Engineer: The target is a DUF3227 domain-containing protein from Candidatus Bathyarchaeota archaeon, possibly one domain of it. The binder is a nanobody. Which surface of the target does it cover at the start?
Target sequence: MTETEELFNNILIEAIDEGLLILSESGREVVYFHLHNFYGLKKEDIPKNLVTFLNCIRKIFGSGAFVIEKSIIRTLYKKIGLEFSEKEEYDFIKCLDALKEHFRKGL
Starting nanobody: QVQLVESGGGLVQPGGRLRLSCAASGFTVSDGLTQWYRQSPGTERELVAAIAGSGGFTDYGDSVKGRFTISRDNAKTTVYLEMNSLKPEDTATYYCSAFAKRGVYWGRGTQVTVSS

Co-folded model of the target and the binder:
């Protein structure tokens, strides 16, 4: 893993951590508990296992998982200095891939 | 023990209004995520509106933006859904849900029917 990729992944972990706060601090911890105990995924490993992370939150929240996904994406945009458009349709994984590529080119 | 009870549903004509209430017990709505979903026969439940966090973050499904407003009364542990400019496609059972230590909890639902 390159140093640029490692830096992006750390920023992504921060964005996930902050974006989950819409659930409250205790709600965030319940998500991490489910992720670890039912999916075997620790917080630090989420950037390498985004599909598993998505499956977890979509199982918990159904269609309401979109609210959480949007919160994470909005937070990540802010952290890398980009403006988030509330009206964009997006695929969570494709959006993160695009942001990762943007981040890589700007370093 | 978390309990959620919806009320305020009914029959209304197109263009009408309704206010749904979700009364929560065993759960504080002021800082948590509370959502309204709806379901028509033969479909999956779909997100209608969400309210979360101490700052009152809100979000809405595309089909209801501008017509529906979610709010909460922190003193009463109640979440509201104000529905304006109702359309026949809004006909559904409306459920509130809350996320707590054992996952997502659901109310029993309240029926909204928009018909001439």
């Amino acid at each position: 893993m390159t140093e640029t990729e490692e830096l992006f992944n750390n920023i992504l972990i921060e964005a996930i951590d902050e974006g989950l706060l819409i659930l409250s601090e205790s709600g965030r911890e319940v998500v991490y508990f489910h992720l670890h105990n039912f999916y075997g995924l620790k917080k630090e490993d989420i950037p390498k296992n985004l599909v598993t992370f998505l499956n977890c939150i979509r199982k918990i929240f159904g269609s309401g998982a979109f609210v959480i996904e949007k919160s994470i994406i909005r937070t990540l945009y802010k952290k890398i200095g980009l403006e988030f458009s509330e009206k964009e349709e997006y695929d969570f994984i494709k959006c993160l891939d695009a942001l990762k590529e943007h981040f890589r080119k700007g370093l | 023990q978390v309990q959620l009870v919806e009320s305020g549903g009914g029959l209304v004509q197109p263009g009408g209004r309704l206010r749904l209430s979700c009364a929560a017990s065993g759960f504080t709505v002021s800082d948590g995520l509370t959502q309204w979903y709806r379901q028509s026969p033969g479909t999956e439940r779909e997100l209608v509106a969400a309210i979360a966090g101490s700052g009152g973050f809100t979000d809405y499904g595309d089909s209801v933006k501008g017509r529906f407003t979610i709010s909460r009364d922190n003193a009463k542990t109640t979440v509201y859904l104000e529905m304006n400019s109702l359309k026949p496609e809004d006909t559904a059972t409306y459920y509130c849900s809350a996320f707590a230590k054992r996952g997502v909890y659901w109310g029993r639902g309240t029926q909204v029917t928009v018909s001439s």

Analyst: A mostly oily surface built from helices and the loops beside them. The target's Leu23, Val30, Val31, Ile60, Phe61 and Val67 supply the grease, and Lys70 and Arg74 add positive charge at one side. In the binder, Phe99 in CDR3 packs against much of the oily part, with Leu33 in CDR1 beside it. Phe57 in CDR2 lies on Val67 and Arg74, and Asp59 forms a salt bridge with Lys70. The side chains of Gln35 and Tyr37 hydrogen-bond to the target's backbone. Every structure and every verdict on binding here is calculated by structure prediction; none is a measurement.

Engineer: Take phenylalanine 57 to serine, in CDR2. Does that design bind the target more or less avidly than the starting one?

Analyst: Less avidly, by prediction. Phe57 rests on the target's Val67 and Arg74, while Ser57 is not placed with any confidence. Serine is small and polar, so it probably cannot replace the broad oily contact of the ring. The starting design remains the current lead.

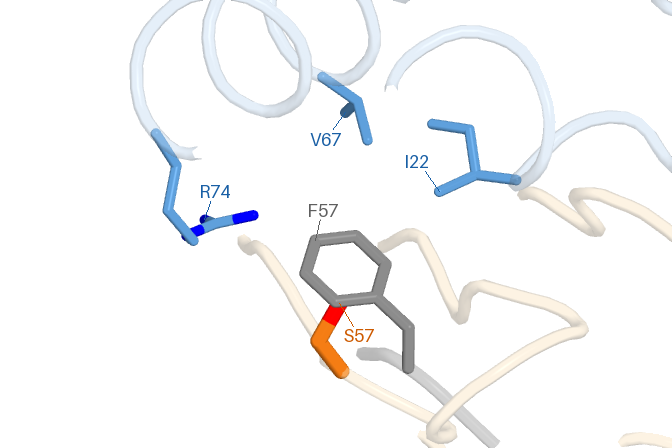
Close-up of phenylalanine 57 to serine, with the old side chain in gray, the new one in orange and the target's Ile22, Val67 and Arg74 in blue. These views use one predicted model apiece and draw its polar contacts as dashes; the text follows the consensus of the predictions, so the two can differ.

Engineer: Now two edits together: glycine 32 to phenylalanine in CDR1 and phenylalanine 99 to threonine in CDR3. Do they bring about stronger binding than the current lead's?

Analyst: No, the predicted binding weakens. Gly32 only grazes the target's Ile22 and Leu23, whereas Phe99 packs on Leu23, Gly27, Val30, Val31, Ile60 and Phe61. Neither new side chain is modelled reliably. Threonine is smaller and more polar than phenylalanine, which may suit this oily patch poorly, but the pair cannot be separated. The lead stays unchanged.

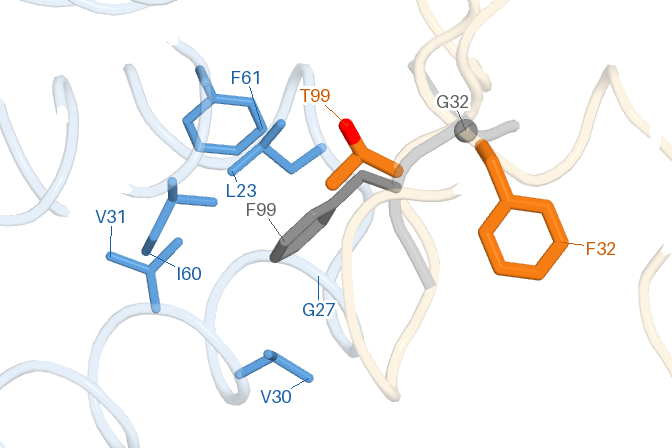
Close-up of phenylalanine 99 to threonine and glycine 32 to phenylalanine, laid onto the earlier design's pose, with the target's Leu23, Val30, Ile60 and Phe61 among the residues drawn.

Engineer: What does phenylalanine 99 to aspartate, on its own, do to the binder's affinity for the target?

Analyst: It is predicted to lower it. The ring's contacts run from Leu23 to Phe61 on the target, and the model finds no dependable position for Asp99. A negative charge facing so much grease is likely unfavorable. The current lead is still the starting design.

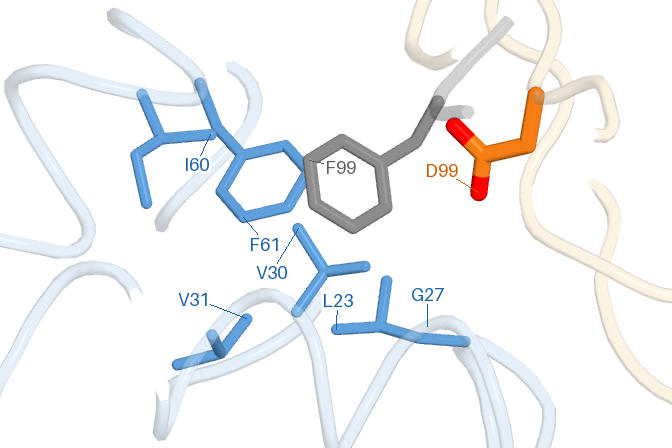
Close-up of phenylalanine 99 to aspartate, laid onto the earlier design's pose, with the target's Leu23, Gly27, Val30, Val31, Ile60 and Phe61.

Engineer: Further along CDR3, how does valine 104 to leucine change affinity for the target?

Analyst: It probably raises it, according to the prediction. Val104 makes only slight contact with the target's Ile60; Leu104 packs against Phe61. Leucine is just as oily and a little larger, which may help it fill this spot. The edit is carried forward, so the current lead now has Leu104.

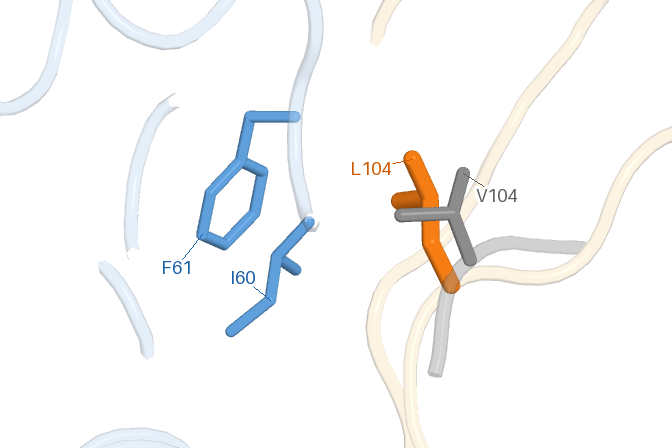
Close-up of valine 104 to leucine, with the target's Ile60 and Phe61.

Engineer: A basic question: with Leu104 in place, what does phenylalanine 99 to leucine do to affinity for the target?

Analyst: It reduces it, in the model's estimate. Leu99 still packs on the target's Leu23, Gly27, Val30 and Phe61, but the contacts with Val31 and Ile60 go. Elsewhere, the binder's Asp62 sits near the target's Glu89, two like charges. An oily side chain at 99 is evidently not enough by itself; its shape may matter too. The lead keeps Phe99.

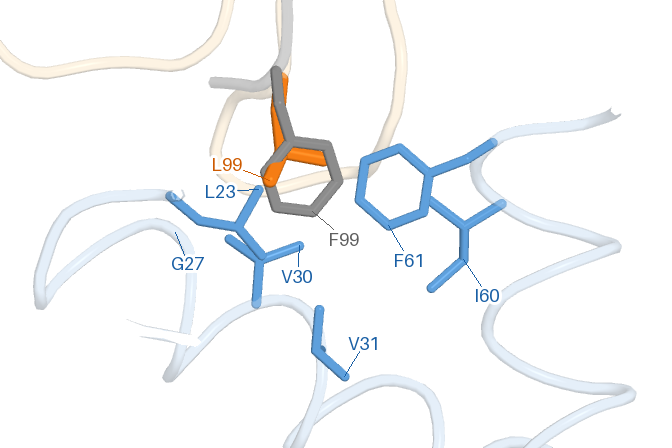
Close-up of phenylalanine 99 to leucine, with the target's Leu23, Gly27, Val30, Val31, Ile60 and Phe61.

Engineer: Leucine 33 sits in CDR1, against the target's Leu23. With leucine 33 to methionine, is binding more or less avid than the current lead's?

Analyst: Far less avid, by prediction. The model cannot settle Met33 at the interface, so there are no new contacts to compare. Both side chains are oily, which suggests that the particular shape of leucine matters here, though the contacts do not show why. Leu33 stays.

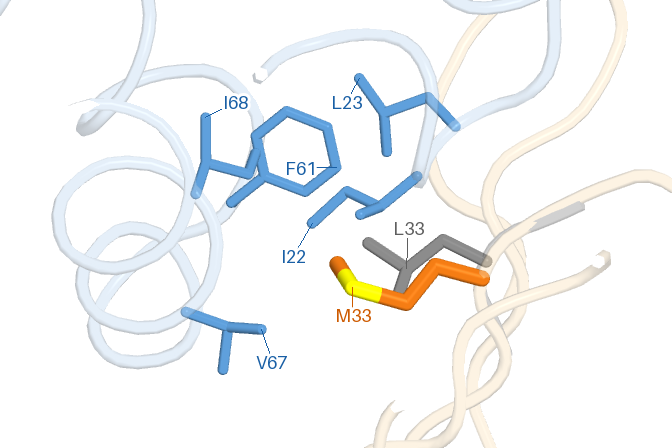
Close-up of leucine 33 to methionine, with the target's Ile22, Leu23, Phe61, Val67 and Ile68.

Engineer: Does lysine 101 to arginine, in CDR3, bring about stronger binding than the current lead's?

Analyst: Yes, stronger binding is predicted. Yet residue 101 itself hardly changes: lysine and arginine both just graze the target's Val30, and both are positively charged. Other contacts shift. Leu33 gains a backbone-to-backbone hydrogen bond with Ile22 and packs on it, while Tyr37 loses its hydrogen bond to the backbone of Gly64. How the edit would cause this is unclear. The current lead now carries Arg101 and Leu104.

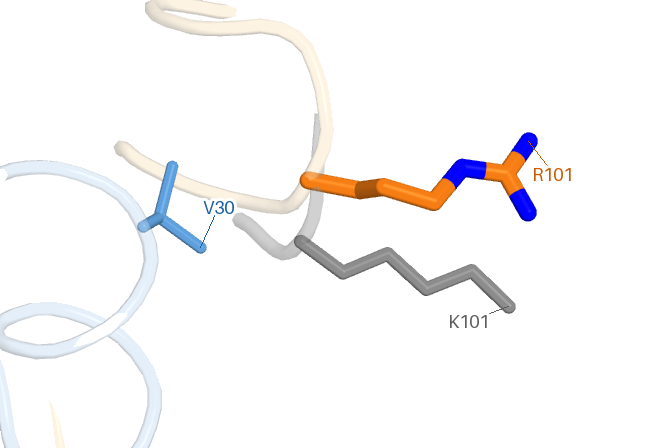
Close-up of lysine 101 to arginine, with the target's Val30.

Engineer: What does leucine 104 to valine, tried in this new lead, do to the binder's affinity for the target?

Analyst: It lowers it greatly, as predicted. In the lead, Leu104 packs on both Ile60 and Phe61 of the target; Val104 has no trustworthy placement. Valine's smaller side chain probably fills the space less well, in keeping with the earlier gain from leucine. Leu104 remains in the lead.

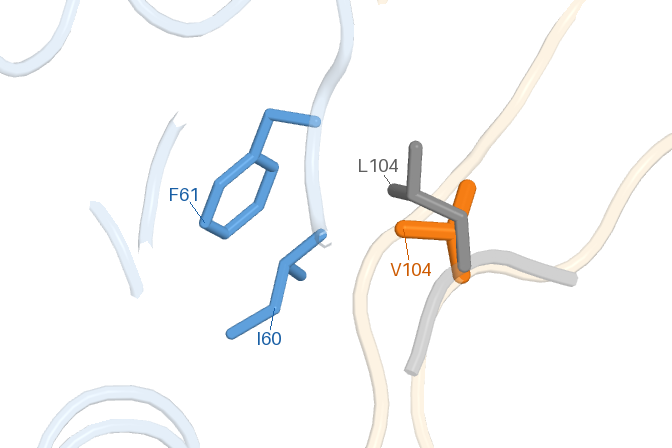
Close-up of leucine 104 to valine, with the target's Ile60 and Phe61.

Engineer: Two neighbors in CDR1 change together: aspartate 31 to threonine and glycine 32 to lysine. How does that change affinity for the target?

Analyst: It probably lowers it, and the predicted drop is large. Asp31 and Gly32 both lightly touch the target's Ile22, Leu23 and Ser24. Thr31 keeps only a light touch on Ser24, while Lys32 gains a hydrogen bond to Ser26. Asp62 also comes near Glu89, a pairing of like charges. The new bond apparently does not make up for the losses, but the two edits cannot be told apart. Neither is kept.

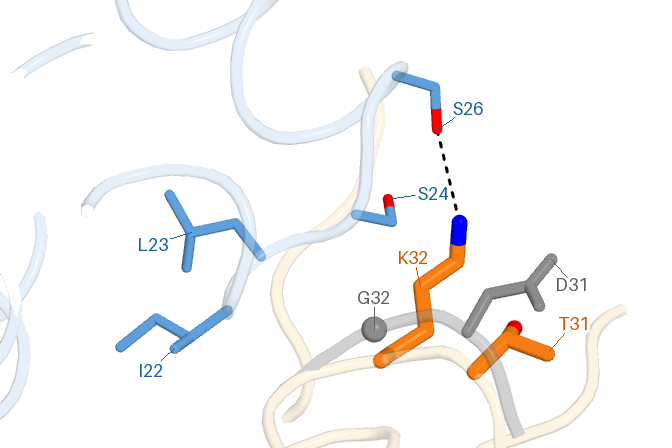
Close-up of glycine 32 to lysine and aspartate 31 to threonine, with the target's Ile22, Leu23, Ser24 and Ser26.

Engineer: Another basic one: what does leucine 33 to phenylalanine do to affinity for the target?

Analyst: It reduces it sharply, by prediction. In the lead, Leu33 packs on the target's Ile22 and Leu23 and shares a backbone-to-backbone hydrogen bond with Ile22. Phe33 is left without a clear position. The ring is bulkier than leucine and may not fit; methionine also does badly here, so being oily is not sufficient. Leu33 is retained.

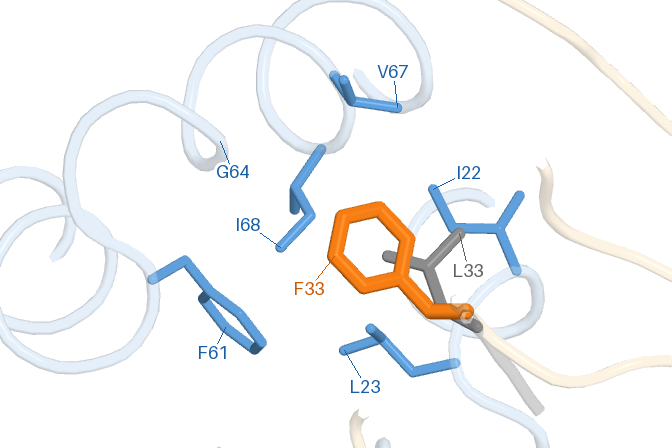
Close-up of leucine 33 to phenylalanine, with the target's Ile22, Leu23, Phe61, Gly64, Val67 and Ile68.

Engineer: With leucine 104 to isoleucine, does the design bind more or less avidly than the current lead?

Analyst: Much less avidly, the prediction says. Ile104 still packs on the target's Phe61 but loses Ile60, and Leu33 no longer packs on Ile22. Isoleucine is as large and as oily as leucine, so the difference probably lies in shape. The lead keeps Leu104.

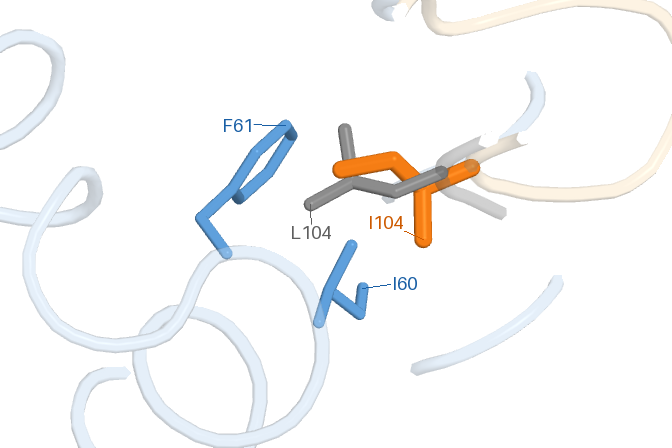
Close-up of leucine 104 to isoleucine, with the target's Ile60 and Phe61.

Engineer: Does aspartate 59 to serine, in CDR2, bring about stronger binding than the current lead's?

Analyst: No, binding is expected to weaken substantially. Asp59 forms a salt bridge with the target's Lys70. Ser59 carries no charge to answer that lysine, and its placement is uncertain. Loss of the charge pairing is the likely reason. Asp59 stays in the lead.

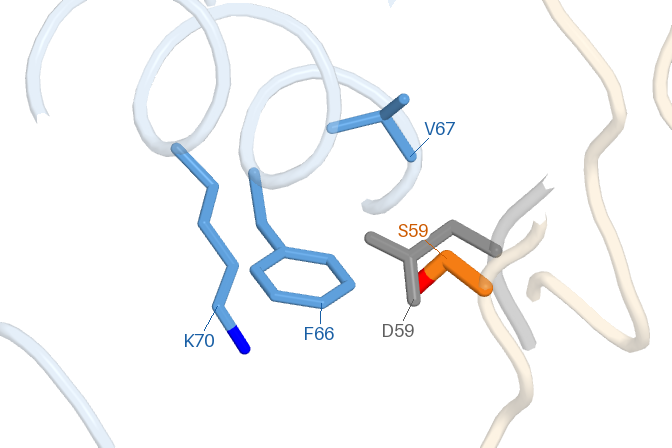
Close-up of aspartate 59 to serine, with the target's Phe66, Val67 and Lys70.

Engineer: Next, a pair: serine 54 to arginine in CDR2 and phenylalanine 99 to methionine in CDR3. What do they do to the binder's affinity for the target?

Analyst: Together they are predicted to raise it. Ser54 has no lasting contact, whereas Arg54 packs on the target's Leu21. Met99 keeps Gly27, Val30 and Phe61 but gives up Leu23, Val31 and Ile60. Leu33 adds packing on Val67, and the binder's Lys65 no longer crowds the like-charged Lys70. Methionine is oily and flexible, which may suit the patch, but this design alone cannot assign the credit. Both edits join Arg101 and Leu104 in the lead.

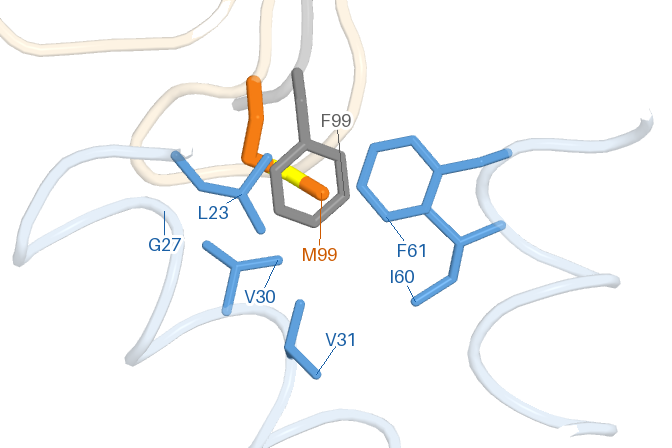
Close-up of phenylalanine 99 to methionine, with the target's Leu23, Gly27, Val30, Val31, Ile60 and Phe61.

Engineer: How does phenylalanine 57 to asparagine change affinity for the target?

Analyst: It probably lowers it, with a large predicted loss. Phe57 packs on the target's Val67 and Arg74, but Asn57 only skims Arg74. Asp59 picks up packing on Val67, which does not appear to compensate. As with serine, a smaller, polar side chain likely gives up oily contact. Phe57 is kept.

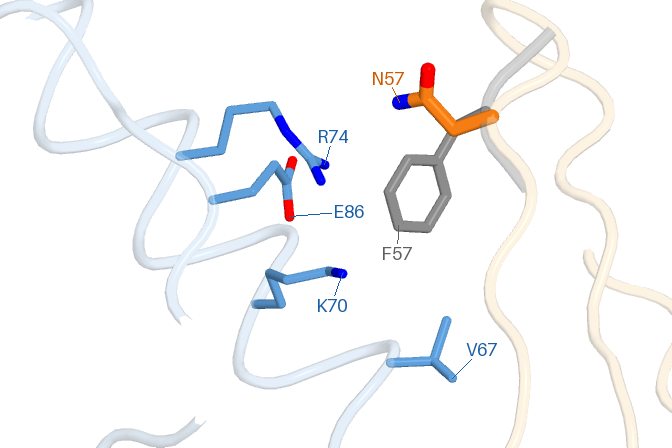
Close-up of phenylalanine 57 to asparagine, with the target's Val67, Lys70, Arg74 and Glu86.

Engineer: A simple question about CDR3: what does alanine 100 to glycine do to affinity for the target?

Analyst: It raises it, by prediction. Either residue makes only a glancing contact with the target's Val30. The changes lie elsewhere: Asp31 now packs on Ser24, and Leu104 packs on Ile60. Glycine has no side chain beyond hydrogen and makes a loop more flexible, which might help its neighbors settle. Gly100 enters the current lead.

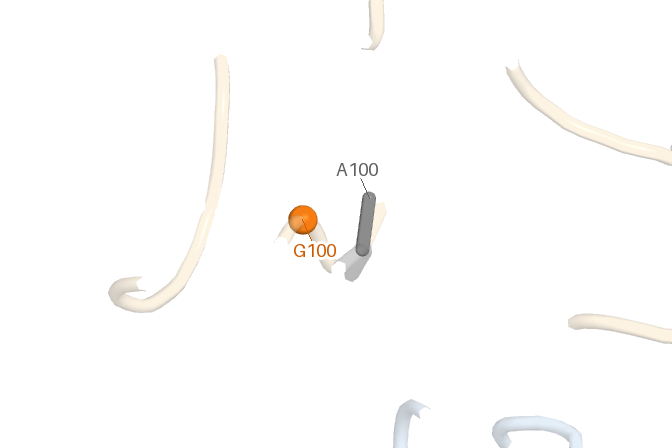
Close-up of alanine 100 to glycine, with no target residue close enough to be drawn.

Engineer: Glycine 32 to phenylalanine in CDR1 comes with arginine 101 to isoleucine in CDR3. Is this design more or less avid than the current lead?

Analyst: Far less avid, in the prediction. Phe32 does pack on the target's Ser24, where Gly32 only brushes Ile22, Leu23 and Ser24. Ile101 touches Val30 as lightly as Arg101 does, but the positive charge is gone. The contacts do not account for so large a drop, nor show which edit is responsible. Gly32 and Arg101 stay.

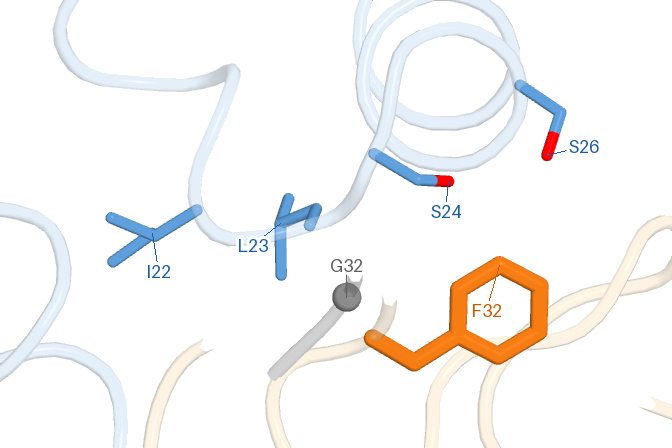
Close-up of glycine 32 to phenylalanine, with the target's Ile22, Leu23, Ser24 and Ser26.

Engineer: Does arginine 54 to lysine bring about stronger binding than the current lead's?

Analyst: No; predicted binding about matches the lead's. Arg54 packs on the target's Leu21, and Lys54 has no steady contact, so that packing seems to count for little. Both residues are positively charged, which may be why they are interchangeable. The lead keeps Arg54.

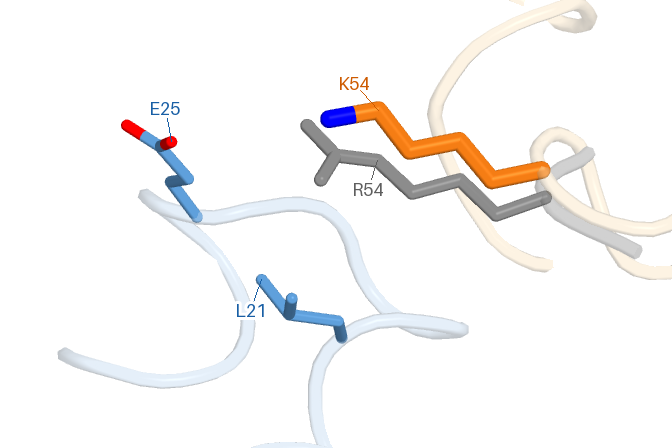
Close-up of arginine 54 to lysine, with the target's Leu21 and Glu25.

Engineer: What does methionine 99 to phenylalanine do to the binder's affinity for the target?

Analyst: It is predicted to lower it. Phe99 regains Leu23, Val31 and Ile60 on the target, yet the design fares worse, so more contacts do not mean stronger predicted binding here. Methionine's flexibility may suit the site better than a rigid ring. This isolates a benefit of Met99 in the current lead, so part of the earlier paired gain plausibly comes from it. Met99 stays.

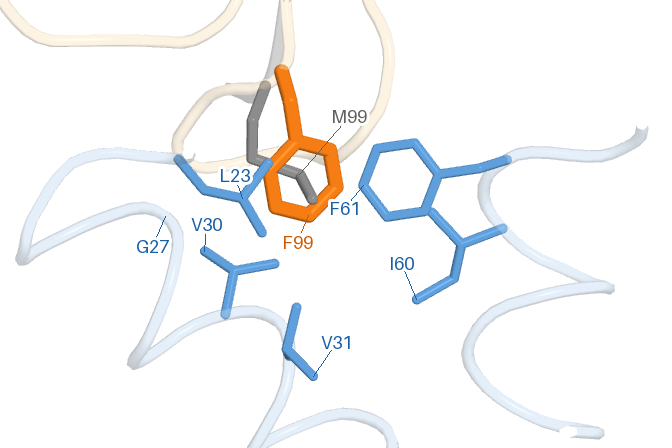
Close-up of methionine 99 to phenylalanine, with the target's Leu23, Gly27, Val30, Val31, Ile60 and Phe61.

Engineer: How does arginine 102 to methionine, in CDR3, change affinity for the target?

Analyst: It probably leaves it unchanged, by prediction. Residue 102 uses its backbone to hydrogen-bond with the target's His34, and that bond survives the edit. The side chain's charge therefore seems to matter little. Arg102 remains.

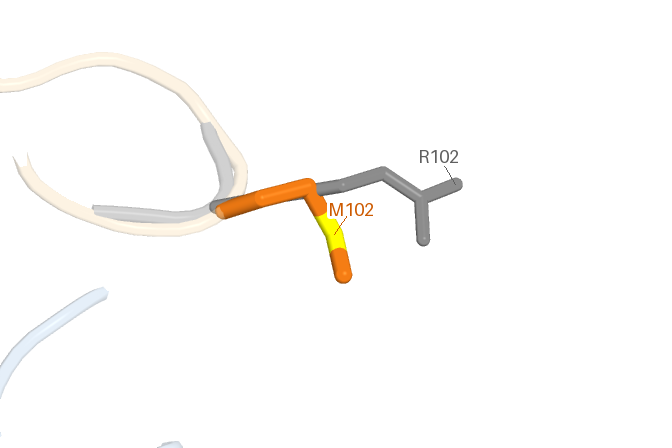
Close-up of arginine 102 to methionine, with no target residue close enough to be drawn.

Engineer: Which design is the overall best, and what sets it apart from the start?

Analyst: The current lead is the overall best, and it is predicted to bind far better than the start. It carries Arg54, Met99, Gly100, Arg101 and Leu104.
Final nanobody: QVQLVESGGGLVQPGGRLRLSCAASGFTVSDGLTQWYRQSPGTERELVAAIAGRGGFTDYGDSVKGRFTISRDNAKTTVYLEMNSLKPEDTATYYCSAMGRRGLYWGRGTQVTVSS

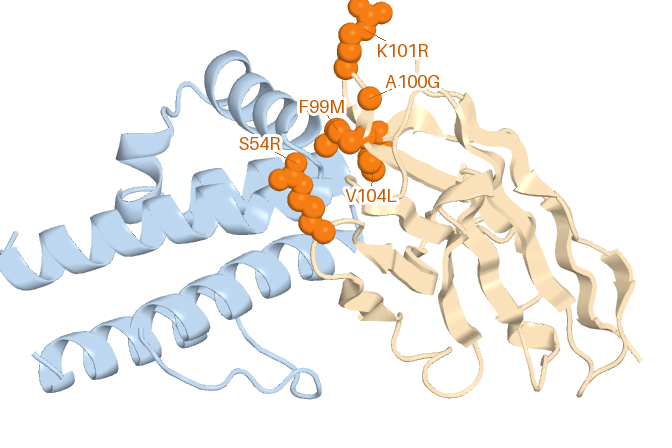
The whole final complex, with the target in pale blue, the binder in pale orange and the side chains that differ from the start as orange spheres.

Engineer: What does this target want from a binder?

Analyst: The predictions favor oily side chains of particular shapes over the target's greasy center. At 33, leucine is preferred to methionine or phenylalanine. At 104, leucine is preferred to valine or isoleucine. At 99, methionine does better than phenylalanine, while leucine and aspartate each fall short of phenylalanine; threonine was tried only alongside another edit.

Toward the charged side, they favor the large aromatic Phe57 over serine or asparagine, and a negative charge at 59 to pair with the target's Lys70. Tyr37 and Leu47 also hold the target in the final model, but neither was varied.

Some positions are more lenient. Arginine and lysine serve about equally at 54, though the benefit of either over serine was never isolated. Arginine and methionine are equivalent at 102, where the backbone makes the contact. Glycine at 100 and arginine at 101 are favored over alanine and lysine, for reasons the contacts leave open.

What to avoid is polar or charged replacements at 99, small polar ones at 57, and loss of the charge at 59. Replacing Gly32 with a larger residue also looks risky, but every such design carried a second edit, so that caution is tentative. Nor is adding contacts a goal in itself: Met99 touches less of the target than Phe99 and is still predicted to bind better.